Biochemist: The target is a DUF3343 domain-containing protein from Dehalobacterium formicoaceticum.

Target sequence: MTLENSYCVVIACGNTHVAMKVQKILNERGFNVFMMPTLRKIAAGCGLSIRFSSDELSNIQKSVYEMSIEPSLHQFYKVETNMGKYKVSQIG

Starting minibinder: DEEDEELAPLASEEELDALIIRYIMLQSYLNNNSDASADTKAEVKKLIKKIEKFFKAYIKRILAAQ

A model of the two together, with the target as the first chain:
Amino acid sequence: MTLENSYCVVIACGNTHVAMKVQKILNERGFNVFMMPTLRKIAAGCGLSIRFSSDELSNIQKSVYEMSIEPSLHQFYKVETNMGKYKVSQIG
Amino acid sequence: DEEDEELAPLASEEELDALIIRYIMLQSYLNNNSDASADTKAEVKKLIKKIEKFFKAYIKRILAAQ
Repeated sequence: MTLENSYCVVIACGNTHVAMKVQKILNERGFNVFMMPTLRKIAAGCGLSIRFSSDELSNIQKSVYEMSIEPSLHQFYKVETNMGKYKVSQIG
Repeated sequence: DEEDEELAPLASEEELDALIIRYIMLQSYLNNNSDASADTKAEVKKLIKKIEKFFKAYIKRILAAQ
């Protein structure tokens, strides 16, 4: 039931303005999000990502959609760690 | 370099990736092992805070370049 617990979701942001806006609004809405550097496999534009628990993915996606930011400037990735390796896959 | 004082300069992008993954794994450990000993959890939290301090300095430099 918790075998995939090294799984989180990040929002790869296209520029620093988007990263700051998304983090601020998500914090104001009570989500637990953390800004961190972007993994190189994600190939994001500004090098800033926002990490959060997969449990909040649906609500966070809706909140980000409501911000009316260009879709190409925020892309969602799943980050899985397994057997000392990691995978990233785009999910939105 | 002295602005990165207690943190060694990043030698490569691979080292940054490894630090990010370690951070994610440490957070996952705490989420999944709430019943671990207080000493173990304190050590994990200490490592997490050290990594977060480094990330804050790193991000501050990115934002200042804007």

Structural biologist: All structures and binding effects here are computational predictions, with no experimental measurements behind them.

Biochemist: Is it correct to say that the binder substitution Ile24Leu outperforms the starting design in predicted binding?

Structural biologist: Correct, and it becomes the reference, our best design so far. On the binder's first helix, leucine keeps isoleucine's contacts with target Cys8 and Val79 and adds Met36 and Arg51. Branching farther from the backbone probably suits this largely nonpolar patch.

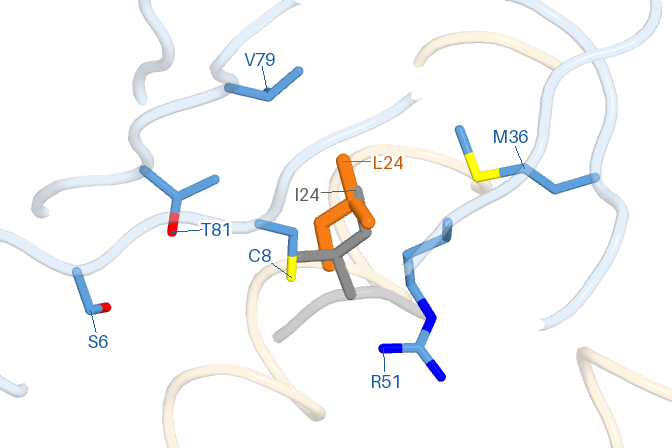
Ile24Leu, with the old side chain gray, the new one orange, and target residues including Cys8, Met36, Arg51 and Val79 blue. Throughout, dashed lines are the polar contacts of just the one model drawn; the discussion ignores those that don't recur across predictions.

Biochemist: How would you classify the effect on binding of Tyr23His, Ser28Gly, Phe55Tyr and Gln66Lys?

Structural biologist: Greatly decreased, in the prediction. Binder position 23 trades target Met36 and a hydrogen bond to Arg51 for Phe34, while positions 28 and 66 lose contact. The new Tyr55 keeps phenylalanine's partners. Losing Tyr23 may matter, and glycine may destabilize the helix.

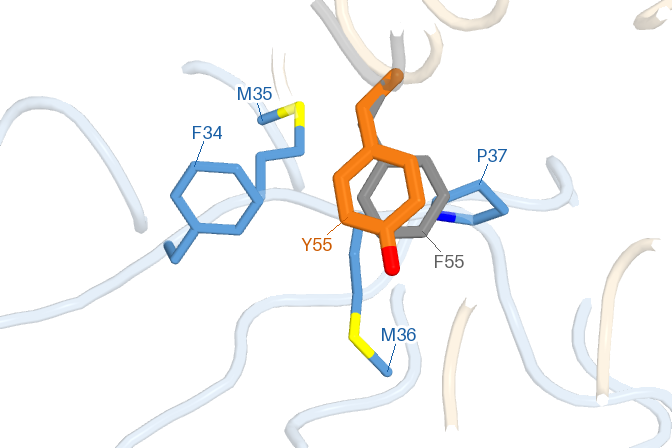
Phe55Tyr beside target Phe34, Met36 and Pro37.

Biochemist: Is the Ile20Trp design predicted to bind more strongly?

Structural biologist: No, more weakly. Tryptophan retains target Met36, Pro37 and Leu39, adds Cys8, Val10 and Arg51, and hydrogen-bonds to the Pro37 backbone. However, binder Ile21, Met25 and Gln27 lose contacts, suggesting that the bulky ring disturbs its neighbours.

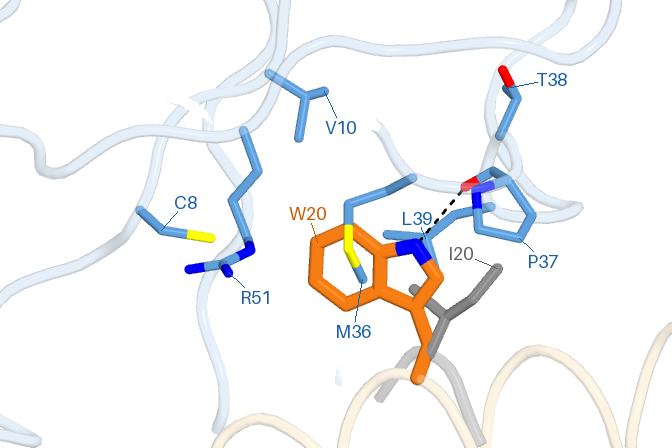
Ile20Trp among target Cys8, Val10, Met36, Pro37, Leu39 and Arg51.

Biochemist: Does combining Ala11Ile, Glu14Asp, Asp17Glu and Ile20Glu outperform the reference?

Structural biologist: It is predicted to, and all four carry forward. Binder Glu17 gives up target Leu39 and a hydrogen bond to the Arg40 backbone, but packs against Tyr86 and hydrogen-bonds to it. Binder Glu20 keeps isoleucine's partners, Asp14 grazes target Arg40, and position 11 makes no lasting contact. Acidic groups plausibly suit the surroundings of that arginine, though no single substitution can take the credit.

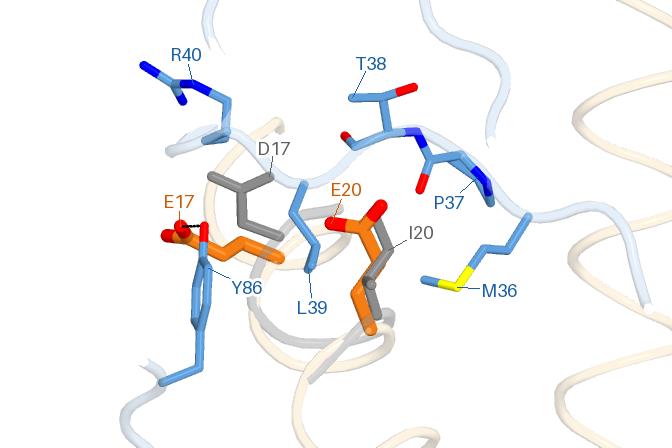
Ile20Glu and Asp17Glu near target Met36, Pro37, Leu39, Arg40 and Tyr86.

Biochemist: Is binding increased, decreased or unchanged with Leu16Lys, Glu20Asp, Glu52Pro and Ile59Val?

Structural biologist: Predicted binding is sharply decreased. The replaced residues cover target Phe34 through Pro37, Leu39 and Leu48, but the new complex is too uncertain for its contacts to be read. Proline may disrupt the binder's second helix.

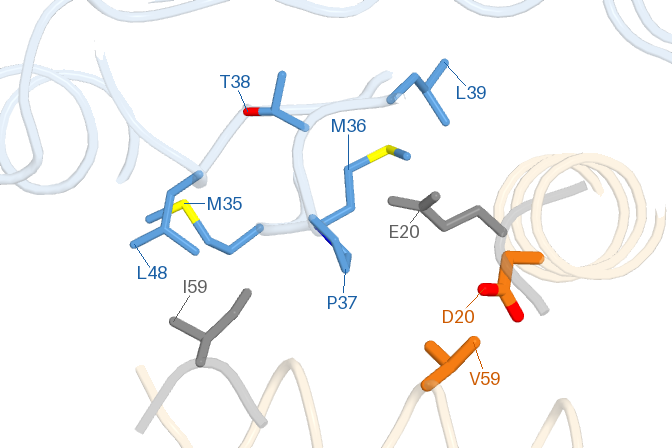
Glu20Asp and Ile59Val with target Met35, Met36, Pro37, Leu39 and Leu48.

Biochemist: Are Glu13Lys, Tyr23Phe, Glu52Ala and Phe55His predicted to strengthen binding?

Structural biologist: No, it is expected to be far weaker, and the binder cannot be placed reliably. Chemically, lysine cannot preserve binder Glu13's salt bridge to target Arg40, and phenylalanine lacks the hydroxyl for a hydrogen bond to target Arg51. Either loss could contribute.

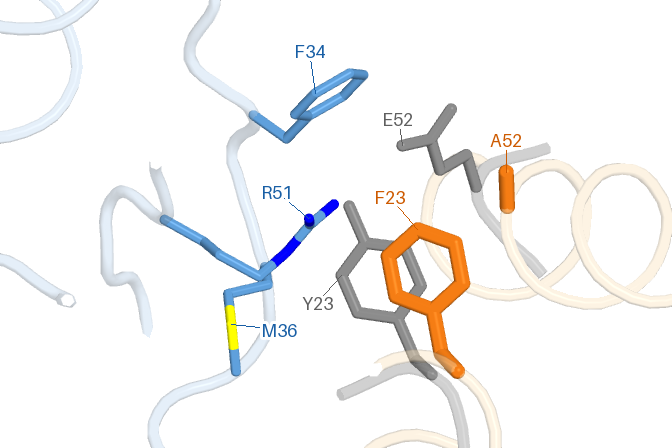
Tyr23Phe and Glu52Ala with target Phe34, Met36 and Arg51.

Biochemist: Is it correct that Leu24Gly, Met25Phe, Asn32Arg and Leu63Phe improve on the reference?

Structural biologist: Incorrect; the modelled design underperforms. Glycine gives up binder Leu24's hydrophobic packing, and Tyr23 loses its hydrogen bond to target Arg51. Binder Phe25 and Arg32 make little or no contact. Position 63 gains target Met20, Met35 and Leu48, apparently without making up the loss.

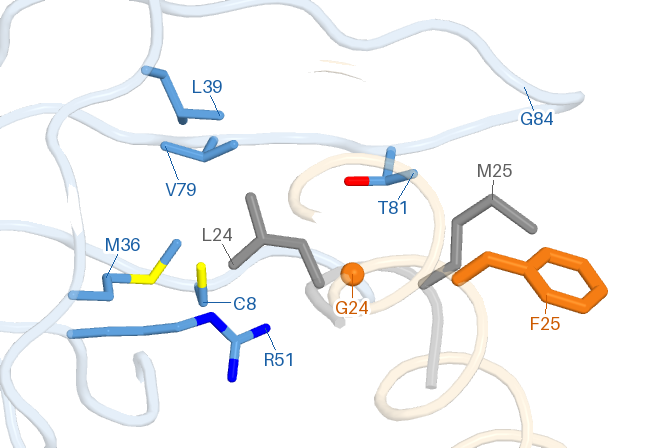
Leu24Gly and Met25Phe near target Cys8, Met36, Arg51, Val79 and Thr81.

Biochemist: How do you classify binding with Glu17Tyr, Glu20Gln, Gln27Glu and Glu52Lys?

Structural biologist: Decreased, as computed. Binder Gln20 hydrogen-bonds to the target backbone at Pro37 and Thr38, position 27 forms a salt bridge with target Arg51, and position 52 stays against Phe34. Those gains may be outweighed by position 17 leaving target Tyr86 and binder Leu24 leaving target Cys8 and Arg51.

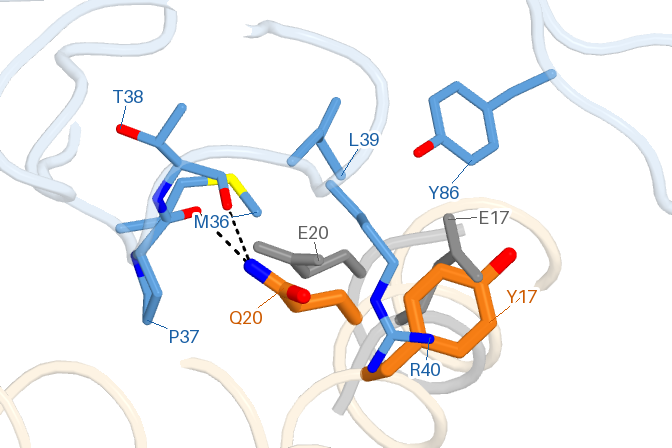
Glu20Gln and Glu17Tyr beside target Pro37, Thr38, Arg40 and Tyr86.

Biochemist: Is a design with Glu17Tyr, Glu20Ala, Gln27Asp and Asn31Arg predicted to bind more strongly?

Structural biologist: No, the prediction is weaker binding. Position 17 again loses target Tyr86, and the small Ala20 only brushes glutamate's former partners. Binder Asp27 pairs with target Arg51, and position 31 shifts from target Ser6 to Tyr7, but these changes seem insufficient.

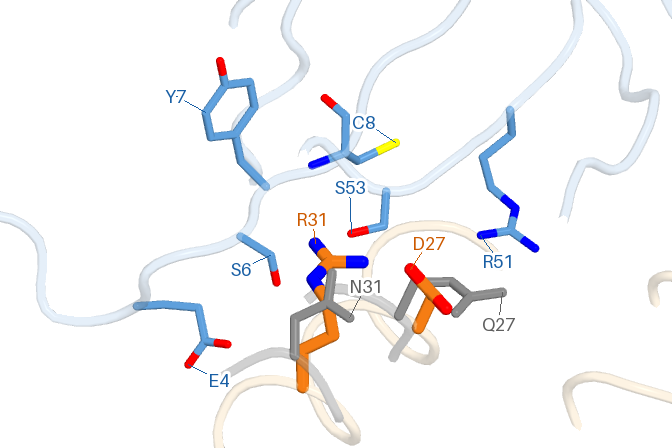
Asn31Arg and Gln27Asp near target Ser6, Tyr7 and Arg51.

Biochemist: Do Asp14Gln, Glu20Gly, Leu24Ala and Asn32Leu outperform the reference?

Structural biologist: No, they underperform badly in the prediction. Binder Gly20 and Ala24 look too small to cover the hydrophobic surface around target Met36 and Leu39. Position 14 loses its light contact with target Arg40, while position 32 packs more closely against target Glu4 and Ser6.

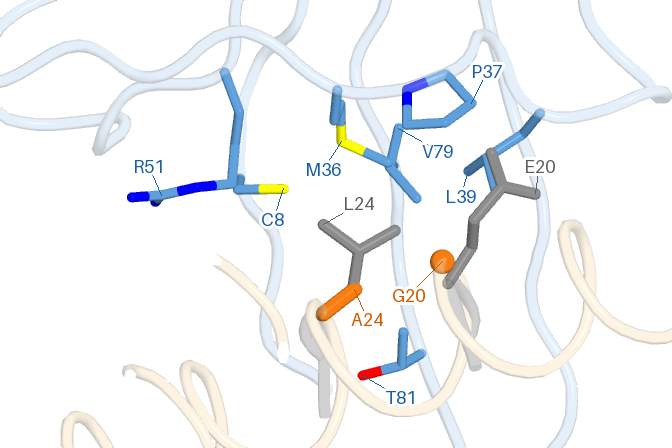
Leu24Ala and Glu20Gly facing target Cys8, Met36, Leu39 and Val79.

Biochemist: Does Ile21Val leave binding increased, decreased or unchanged?

Structural biologist: Essentially unchanged in the model, so the reference keeps isoleucine. Both side chains rest against target Gly84 and Tyr86, suggesting that isoleucine's extra carbon adds little.

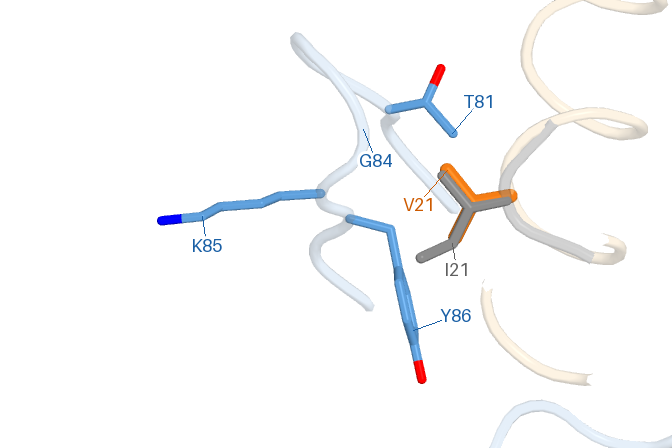
Ile21Val beside target Gly84 and Tyr86.

Biochemist: Should we expect stronger binding from Glu20Lys, Asn31His, Glu52Asp and Phe55Thr?

Structural biologist: No, much weaker binding is predicted. Binder Lys20 hydrogen-bonds to the backbone of target Thr38, and binder His31 to target Asp55. However, binder positions 52, 55 and 56 all release target Phe34, and threonine also loses Met36. Poorer packing by the second helix is a plausible cause.

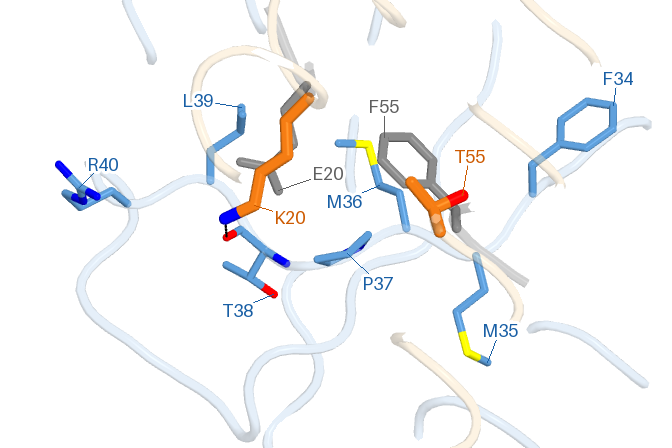
Glu20Lys and Phe55Thr along target Phe34 through Arg40.

Biochemist: Is it correct to say that Glu17Tyr, Ile21Val, Gln27Met and Glu52Ile beat the reference?

Structural biologist: Incorrect; predicted binding falls far short. Binder Tyr17 touches target Tyr86 without the hydrogen bond. Position 21 loses target Gly84, position 27 loosens from Arg51, and position 52 leaves Phe34. Binder Leu24 also loses target Cys8 and Arg51, so the damage may be cumulative.

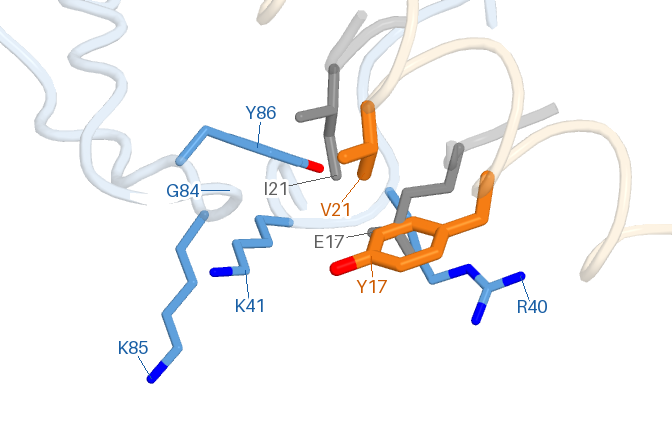
Glu17Tyr and Ile21Val near target Arg40, Gly84 and Tyr86.

Biochemist: How would you classify the effect of Glu17Phe, Glu20Tyr, Leu24Glu and Ser28Thr?

Structural biologist: A large decrease in computed binding. Binder Glu24 gains a salt bridge to target Arg51 but loses Met36, Leu39 and Val79, and a charge near that nonpolar patch is probably costly. Binder positions 17 and 23 lose their hydrogen bonds. Position 20 reaches target Val79 and Tyr86, and position 28 hydrogen-bonds to Ser6, without rescuing the design.

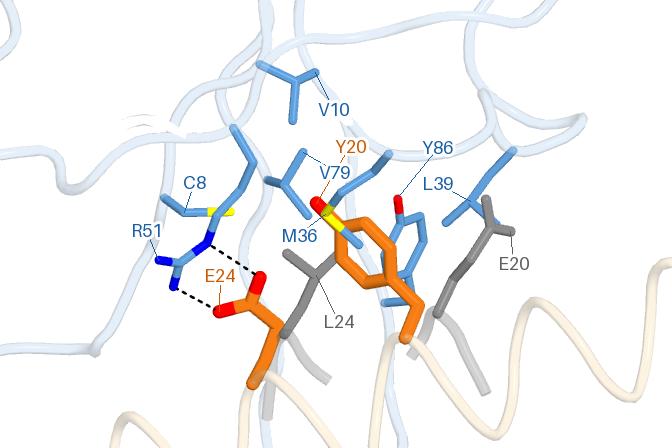
Glu20Tyr and Leu24Glu among target Cys8, Met36, Leu39, Arg51, Val79 and Tyr86.

Biochemist: Are Ile21Glu, Leu24Phe, Asn32Phe and Phe55Ile predicted to tighten binding?

Structural biologist: No, they are predicted to weaken it. Binder Phe24 keeps leucine's partners and adds target Val10, while position 32 packs against target Leu3 and Asn5. The cost may lie where binder positions 17, 21 and 55 lose target Tyr86, Gly84 and Pro37, respectively.

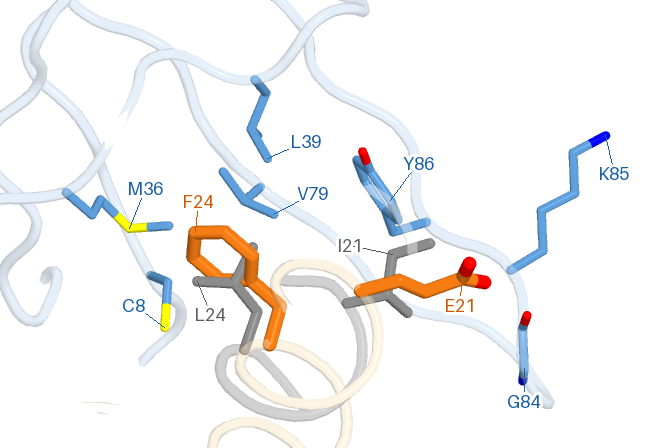
Leu24Phe and Ile21Glu near target Cys8, Met36, Val79, Gly84 and Tyr86.

Biochemist: Does the design with Ile21Val, Gln27Phe, Ser28Ile and Asn32Lys outperform the reference?

Structural biologist: Yes, in the prediction, and it becomes the new reference. Binder Phe27 keeps target Arg51 and adds Cys8, Phe52 and Ser53. Binder Ile28 covers target Ser6, Tyr7 and Cys8, where serine hardly makes contact, and binder Glu52 gains a salt bridge to target Arg51. Position 32 remains peripheral and Ile21Val alone is about neutral, so broader packing at 27 and 28 is the likeliest explanation, though neither is isolated.

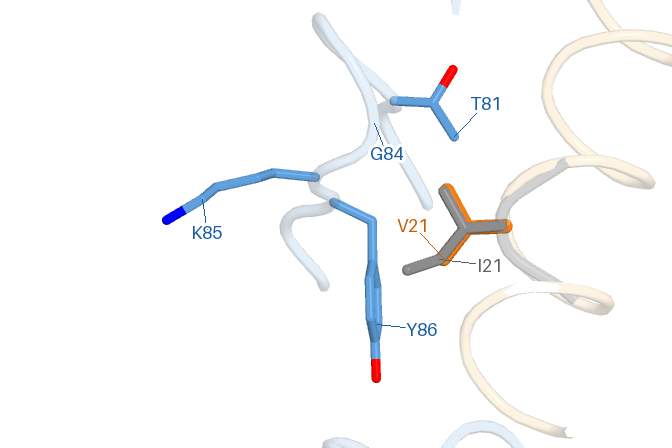
Ile21Val with target Thr81, Gly84, Lys85 and Tyr86.

Biochemist: Is binding increased, decreased or unchanged by Glu13Gln, Glu17Tyr, Leu63Val and Gln66Glu?

Structural biologist: Decreased, according to the model. Tyrosine at 17 keeps the packing but loses the salt bridge to target Arg40 and the hydrogen bond to Tyr86, which may explain the drop. Position 13 still skims target Arg40, position 63 moves from target Thr16 to Met20, and position 66 loses its faint contact.

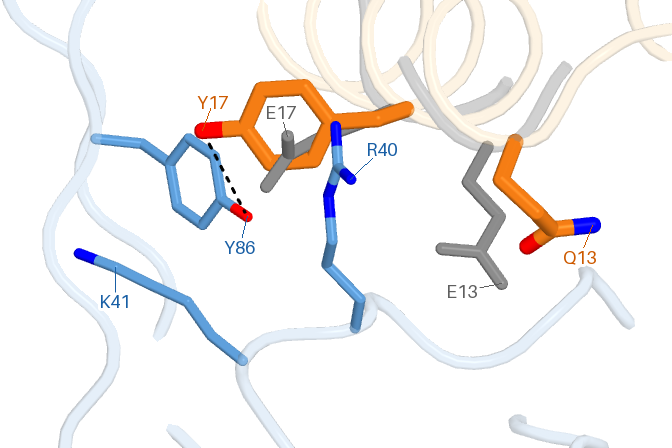
Glu17Tyr and Glu13Gln beside target Arg40, Lys41 and Tyr86.

Biochemist: Is the Glu43Arg design predicted to bind more strongly?

Structural biologist: No, predicted binding is comparable, and the reference stays. Neither side chain at this second-helix position makes lasting contact with the target, which is probably why reversing the charge matters little.

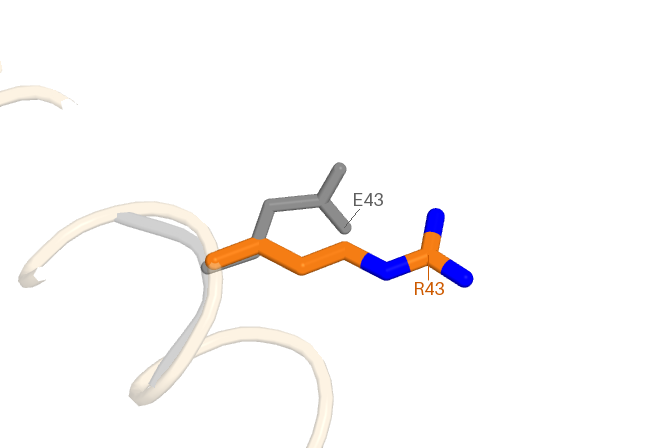
Glu43Arg, with no target residue close enough to be shown.

Biochemist: Which design is best overall?

Structural biologist: The one carrying Ala11Ile, Glu14Asp, Asp17Glu, Ile20Glu, Ile21Val, Ile24Leu, Gln27Phe, Ser28Ile and Asn32Lys. It is predicted to bind far better than the starting design, with a confidently modelled interface.

Final sequence: DEEDEELAPLISEDELEALEVRYLMLFIYLNKNSDASADTKAEVKKLIKKIEKFFKAYIKRILAAQ

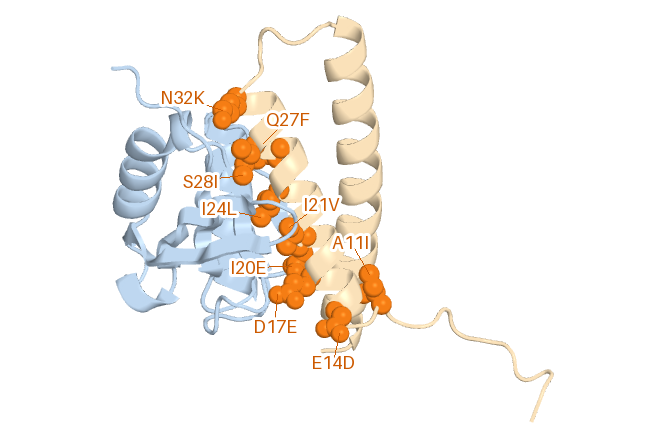
The final complex, with the target pale blue, the binder pale orange, and side chains that differ from the start as orange spheres.

Biochemist: What does this target want from a binder?

Structural biologist: The predictions favor hydrophobic coverage of its strands around Cys8, Met36 and Val79. On the binder's first helix, leucine at 24 has the most direct support, with phenylalanine at 27 and isoleucine at 28 extending the packing. Either valine or isoleucine serves at 21. On the second helix, Phe55 and Ile59 together cover target Phe34 through Pro37, with binder Leu16 and Tyr58 also resting on that proline.

Around this core, they favor specific polar partners: binder Asp14 and Glu17 for target Arg40, the same glutamate for target Tyr86, and binder Tyr23 and Glu52 for target Arg51. At position 20, glutamate preserves the packing against target Met36, Pro37 and Leu39.

They disfavor tryptophan at 20. Designs with aromatics at 17, tiny residues at 20 or 24, a charge at 24, replacements for Tyr23 or Phe55, or glycine or proline introduced into a helix also fare worse, although those substitutions always come with others. Above all, the predictions favor keeping the existing packing and polar pairs, since a new hydrogen bond or salt bridge often fails to offset their loss.